# A minibinder against a tetratricopeptide repeat protein

The starting design is a 70-residue minibinder that lays its first and third helices against a largely helical surface of a tetratricopeptide repeat protein.

Target sequence: MEHQERIWFVDPATLQDAVVDRAALEARLDGCNDPDRVWVLSLLGRGEEAVNEAQALLAASQDPFRALLVLGYAYQRLYRWPDAARAQEKALRTAHTKVREAQARHQIGRRLFDEGLYLAAAAEFDWAGDLFKAAGRSRAAHTSHHARDRARKVHLHNRISDQKDH

Starting binder: SSADDDLDAFKEFLRRIGELLRASGQEHISDADWEKYEKAIEKEAKKLGLSLPEEEMDEVFRLVAVDLER

A model of the two together, with the target as the first chain:
Amino acid sequence: MEHQERIWFVDPATLQDAVVDRAALEARLDGCNDPDRVWVLSLLGRGEEAVNEAQALLAASQDPFRALLVLGYAYQRLYRWPDAARAQEKALRTAHTKVREAQARHQIGRRLFDEGLYLAAAAEFDWAGDLFKAAGRSRAAHTSHHARDRARKVHLHNRISDQKDH
Amino acid sequence: SSADDDLDAFKEFLRRIGELLRASGQEHISDADWEKYEKAIEKEAKKLGLSLPEEEMDEVFRLVAVDLER
């Protein structure tokens, strides 16, 4: 986690992954497991490859949750919003622990933020943070609640800007 | 005029939509059923002072339906 920021980071303004060192990220592909490989391909802009690999992973999986999450991420990076939403809804339906539900809701929140639906994003992040906190995952809870607050801020900014135009 | 108030209103909105759909008695809500509830959902949003993009209203329905099925 600490050295990730030299390769990629979560942009605090957009809540999306941003690549710093593309060559280092490319070098990690040979060392990645299937779900991590899908994530890396998506981050590198190789989204169609990422979708194909996630679909193969999903077809082979006895436990589809992680495959559905990375498939949703790959679709999100391609701006295929309905496909991303569908994969994430399936992941949420299979999420039978607080931690898994929180993980799915956090990713849904990130997609909604990317899509420009800031109140829905804030609600998902709020739920995710509360679920992580209830599960004793305080660092993850803080991350989700911080994302909630960012989504609130963007919503407020947009509301104030709309009022000025009238 | 606080963004915190808007989030609280949105969470209450989700709760009310969940109750409306649960009261329907249906285990699964189809896209055709959406039109049936659309005016009631818009009325609840207005009661709570929410001005939501149409795409966000569609997402509300989808996510509430998932929670109902769980």

On binder helix 1, Leu7 and Phe10 cover a patch around target Ala123, while Asp4, Asp6 and Lys11 form salt bridges with target Arg152, Arg159 and Asp126, respectively. On helix 3, Glu56 hydrogen-bonds to the target backbone, and Leu63 and Val66 pack among further charge pairs. Every structure and effect described here comes from computer prediction, not measurement. Each design is made from, and compared with, the baseline, meaning the best design so far.

## E56D

What happens when Glu56, on binder helix 3, is shortened to aspartate? E56D is expected to hurt. Glu56 lies against target Leu117 and Ala120 and hydrogen-bonds to the backbone of Leu119 and Ala120. The variant cannot be placed reliably, but since aspartate keeps the charge, reach probably matters here.

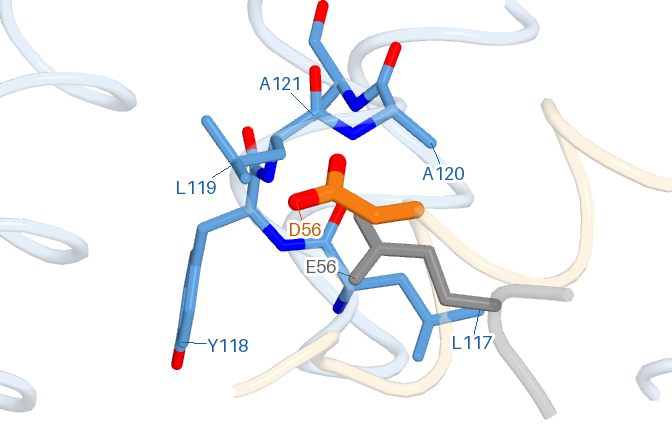
E56D near target Leu117, Leu119 and Ala120, with the old side chain in gray, the new one in orange and target residues in blue. Here and below, any dashes link polar atoms that lie close in one sampled model; only those that persist from model to model count as bonds in the text.

## E56F/R62Y

Can aromatic rings replace two charged residues on binder helix 3? E56F/R62Y is expected to hurt badly, and its binding position is uncertain. Phenylalanine cannot supply the side-chain hydrogen bonds of Glu56, and tyrosine cannot reproduce the salt bridge from binder Arg62 to target Glu89. Either loss could be responsible.

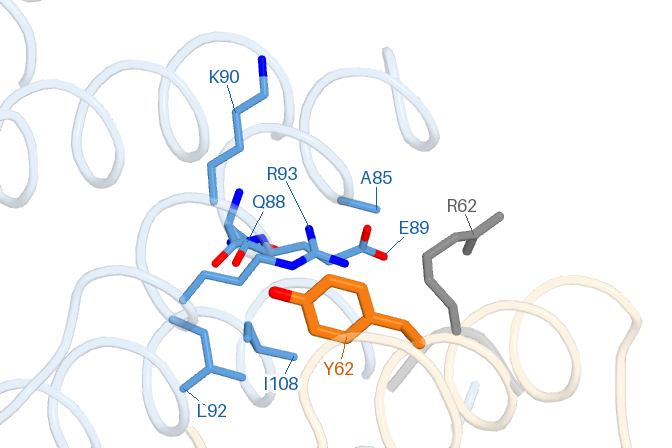
R62Y with target Ala85, Glu89 and their neighbors.

## E56K

How does the binder respond to a reversed charge at position 56? The prediction is that E56K hurts a great deal, leaving no dependable pose. Lysine is long but cannot accept hydrogen bonds from backbone NH groups. Taken with the aspartate variant, this suggests that the site needs both an acceptor and the length to deliver it.

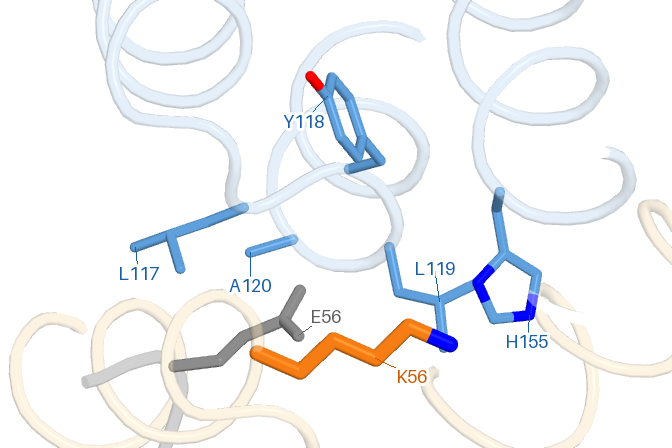
E56K beside target Leu117, Leu119 and Ala120.

## F10I/E59P

What about isoleucine in binder helix 1 together with proline in helix 3? F10I/E59P is expected to hurt severely. In the baseline, Phe10 covers target Leu119, Ala120 and Ala123, while binder Glu59 pairs with target Arg111 and touches Leu112. Isoleucine may cover less of that nonpolar patch, and proline may distort its helix. The variant has no trustworthy placement, and the two effects cannot be separated.

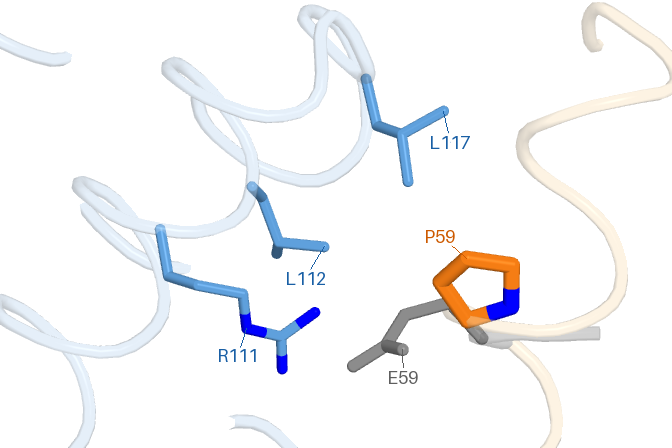
E59P with target Arg111, Leu112 and Leu117.

## R62A

What follows from trimming binder Arg62 to alanine? On its own, R62A is expected to hurt greatly. Arginine both rests against target Glu89 and pairs with its charge, and a methyl group is unlikely to do either. The variant's position is unresolved, but the result suggests that this pairing is an important support.

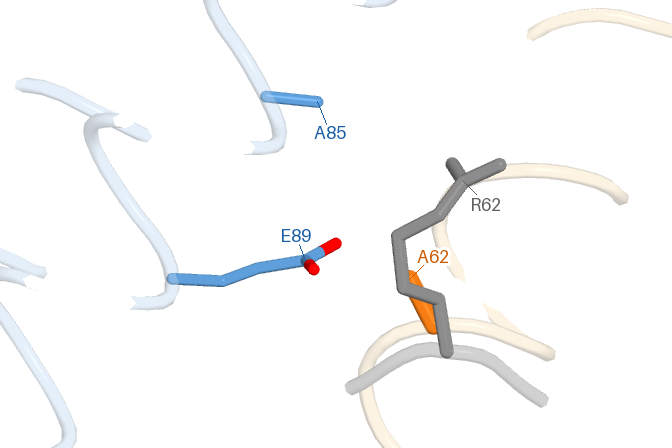
R62A near target Ala85 and Glu89.

## S51D

Does it matter if Ser51, in the binder loop before helix 3, becomes aspartate? S51D is expected to help greatly, and this design becomes the baseline. Neither residue makes a consistent contact with the target. Elsewhere, binder Leu63 gains packing against target Ile108, while binder Asp31 and Asp67 come near the like charges of target Glu89 and Glu101.

These mixed changes do not explain so large a gain. Aspartate might steady the loop or the start of helix 3, though that is only an inference.

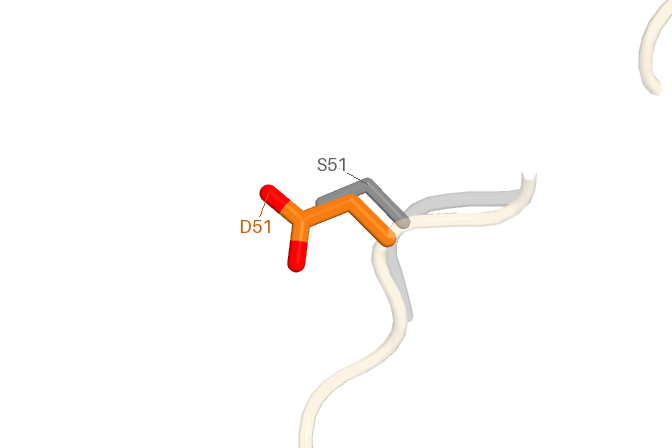
S51D in the binder loop, with no target residue close enough to be drawn.

## K11R

With S51D carried forward, can arginine stand in for Lys11 on binder helix 1? K11R is expected to hurt badly. Lys11 forms a salt bridge with target Asp126, which arginine could in principle keep, yet the variant finds no reliable pose. Its broader charged group may fit poorly, but the contacts do not establish a cause.

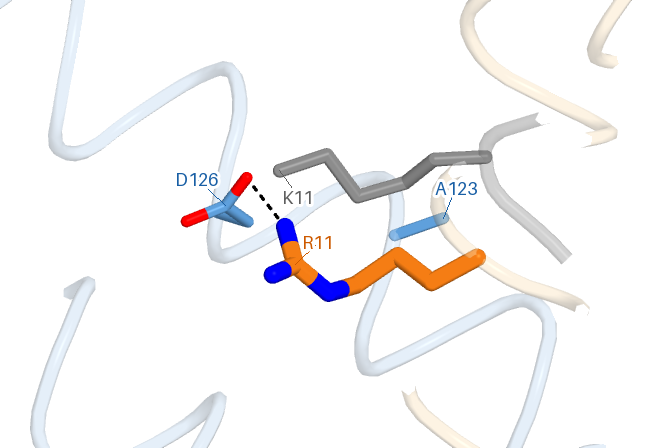
K11R beside target Ala123 and Asp126.

## D31W

What does tryptophan do in place of Asp31 on binder helix 2? D31W is expected to hurt by a wide margin. Asp31 sits near the like charge of target Glu89, whereas Trp31 has no lasting target contact. Removing a repulsion should be favorable, so the contacts do not account for the result. The cost may lie in the binder's own fold.

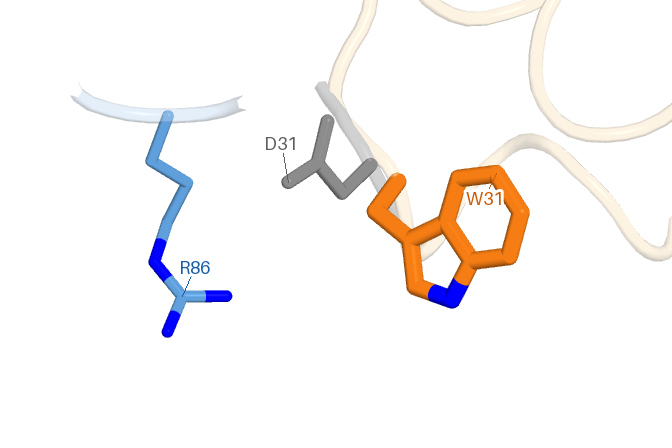
D31W with target Arg86.

## E55R/E59I

Suppose two glutamates on binder helix 3 become arginine and isoleucine: what changes? E55R/E59I is expected to make little difference, and the baseline stays. Arg55 keeps the contact with target Leu117 and adds a salt bridge and a backbone hydrogen bond to target Glu115. Ile59 still touches target Leu112, but gives up both the bridge to Arg111 and an unfavorable approach to Glu89. Binder Glu56 also loses its hydrogen bond to target Leu119. Gains and losses may simply cancel.

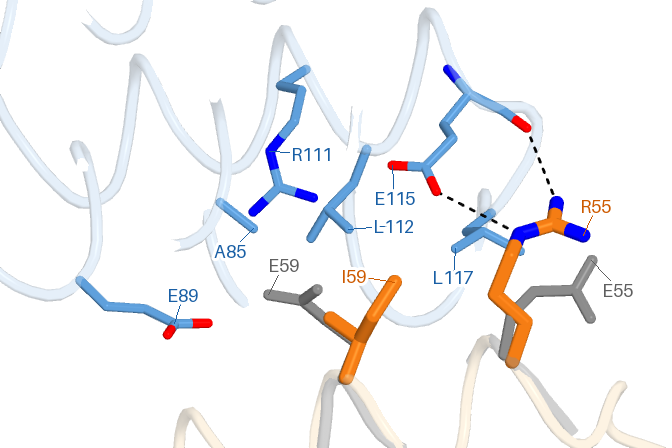
E55R/E59I with target Glu89, Arg111, Leu112, Glu115 and Leu117.

## D4Y

How does tyrosine fare in place of Asp4, near the start of binder helix 1? D4Y is expected to hurt severely. The salt bridge to target Arg152 disappears, and tyrosine finds no stable partner. The binder shifts, with its Ala3 leaving target Arg152 and Leu156 and its Glu55 leaving target Leu117. The charge pair plausibly helps hold the binder in register.

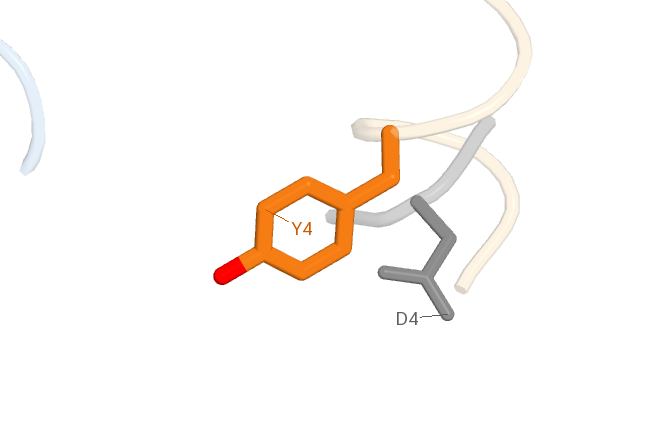
D4Y, with no target residue within drawing distance.

## D4W/R62E

What if binder Asp4 becomes tryptophan while Arg62 becomes glutamate? Together, D4W/R62E is expected to hurt greatly, and no clear arrangement emerges. The mutations remove the partners of target Arg152 and Glu89, and in the baseline pose the new glutamate would face a negative charge. Both positions are sensitive to single mutations, so both may contribute.

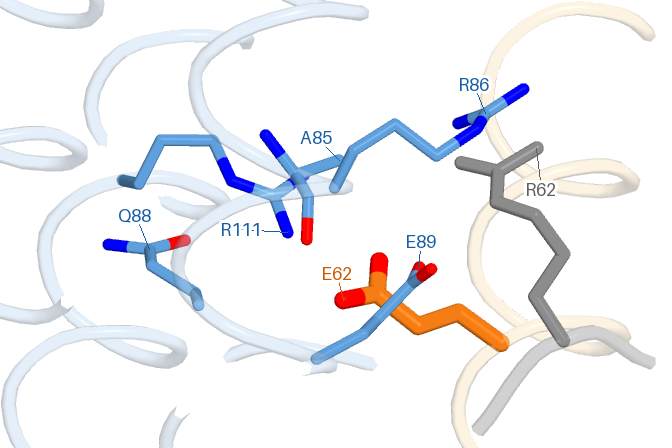
R62E among target Ala85, Arg86, Glu89 and Arg111.

## D4Q/V66K

How do glutamine at binder position 4 and lysine at position 66 work together? D4Q/V66K is expected to hurt badly, and the binder adopts a different pose. Neutral Gln4 holds no regular contact in place of the bridge to target Arg152. Val66, on helix 3, nestles against target Glu89, Leu92 and Arg93, whereas Lys66 only grazes target Leu117. Lost charge pairing, lost packing or both could drive the move.

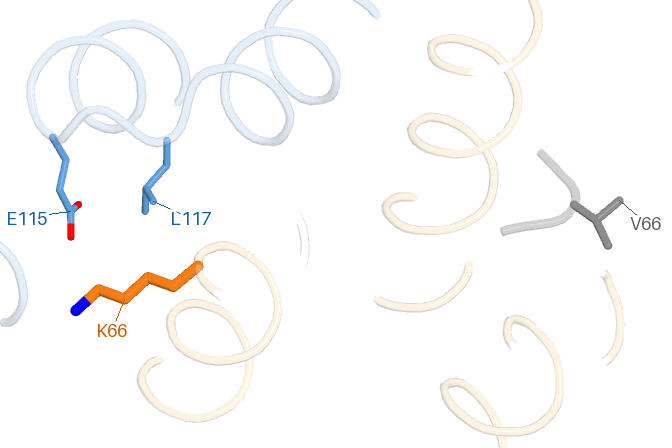
V66K with target Glu115 and Leu117.

## D6S

Can serine take over from Asp6 on binder helix 1? D6S is expected to hurt a great deal. Asp6 touches target Leu119, hydrogen-bonds to His155 and forms a salt bridge with Arg159. Serine can hydrogen-bond too, but is shorter and uncharged, so it probably cannot serve all these partners. The variant's own contacts remain uncertain.

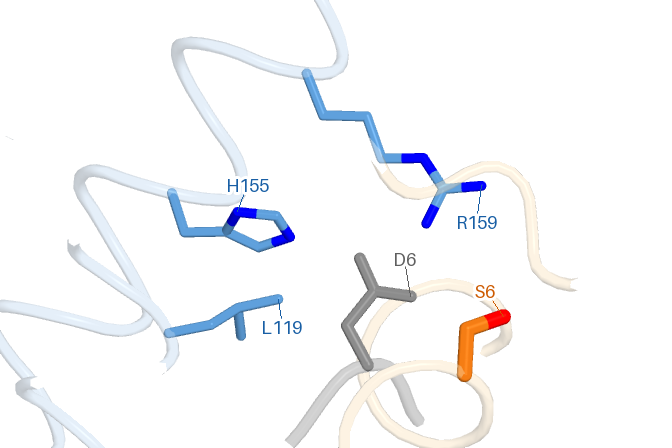
D6S near target Leu119, His155 and Arg159.

## V66A

What is the effect of a smaller nonpolar residue at binder position 66? V66A is expected to hurt severely, with no well-defined complex. Valine's branched side chain meets target Leu92 and the flanking Glu89 and Arg93, whose carbon stems offer packing surface despite their charged tips. Alanine probably leaves that space underfilled.

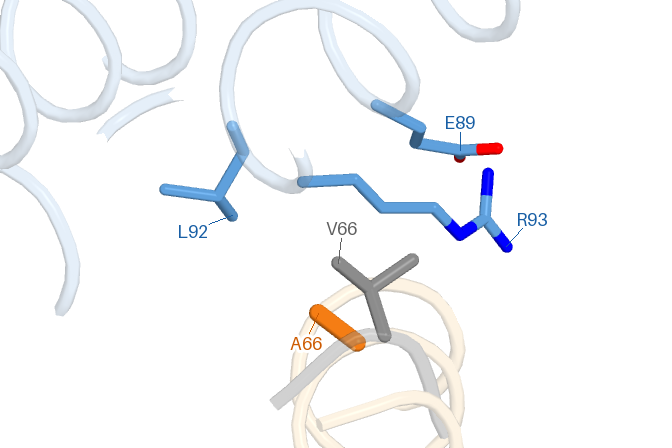
V66A against target Glu89, Leu92 and Arg93.

## L63F/V66E

What comes of adding a ring and an acid one turn apart on binder helix 3? L63F/V66E is expected to hurt greatly. Binder Leu63 fits against target Ile108 and Glu124, where phenylalanine may be too bulky. Glutamate at position 66 would bring a negative charge beside target Glu89. The variant cannot be positioned with confidence, and neither mutation can be blamed alone.

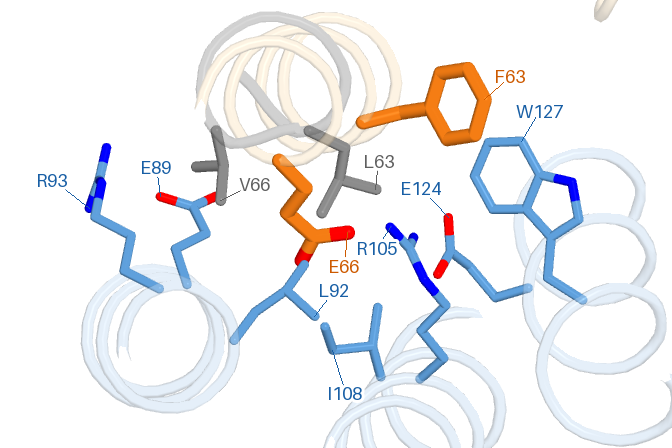
L63F/V66E with target Glu89, Leu92, Arg93, Ile108 and Glu124.

## A3D/L7W

How does binder helix 1 take to aspartate at position 3 and tryptophan at position 7? A3D/L7W is expected to hurt badly. In the baseline, Ala3 touches target Arg152 and Leu156, and Leu7 sits among target Ala122, Ala123, Arg148 and Arg152. Neither replacement keeps a consistent contact. As the pose shifts, binder Asp6 leaves target Leu119, and binder Lys11 and Arg62 lose their salt bridges. Tryptophan may be too large for the site, although Asp3 could also be responsible.

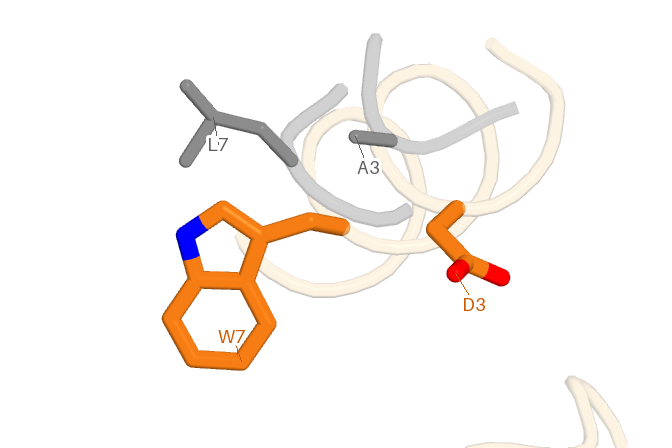
A3D/L7W, with no target residue near enough to appear.

## L7F/E59S

What about phenylalanine at binder position 7, paired with serine at position 59? L7F/E59S is expected to help, and both mutations join the baseline. Phe7 keeps all of leucine's partners and also reaches target Asp126. Ser59 only brushes target Leu112 and Leu117, giving up the bridge to Arg111 but also the like-charge approach to Glu89. Binder Ala3 loses its contact with target Arg152. Fuller packing, reduced repulsion or both could explain the gain, as neither mutation is tested alone.

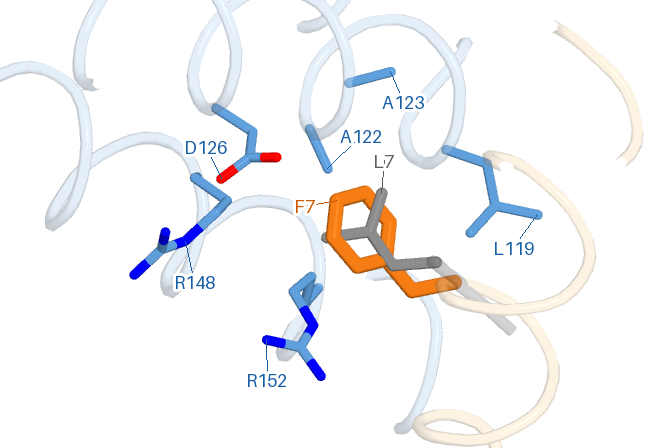
L7F among target Ala122, Ala123, Asp126, Arg148 and Arg152.

## The resulting design and the target's preferences

The best design overall carries L7F/S51D/E59S. It is predicted to be far better than the start, with a confidently modelled interface.

Final binder: SSADDDFDAFKEFLRRIGELLRASGQEHISDADWEKYEKAIEKEAKKLGLDLPEEEMDSVFRLVAVDLER

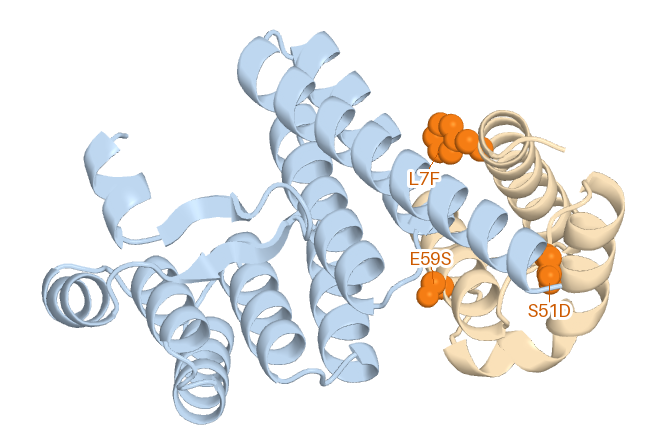
The whole final complex, with the target in pale blue, the binder in pale orange and the side chains of L7F/S51D/E59S as orange spheres.

The predictions favor a binder that combines closely fitted nonpolar side chains with matched charges on both contacting helices. On helix 1, Phe7 and Phe10 cover the alanine-rich patch around target Ala123. Around them, the preference is for aspartates at binder positions 4 and 6, facing target Arg152 and Arg159, and for lysine rather than arginine at position 11, facing target Asp126.

On helix 3, the predictions favor glutamate at position 56 to reach the target backbone, arginine at 62 to pair with target Glu89, and valine at 66 to fill the space beside target Leu92. Binder Leu63 adds packing, although it, like Phe10, is varied only alongside another mutation. Position 59 can do without its salt bridge in some combinations. Away from the main contacts, aspartate is favored at binder positions 31 and 51.

The changes to avoid, by these predictions, are removing the charges at binder positions 4, 6 and 62, shortening Glu56 or reversing its charge, and shrinking Val66. Paired mutations also argue, less directly, against a charge at 66, tryptophan at 7 and proline within helix 3.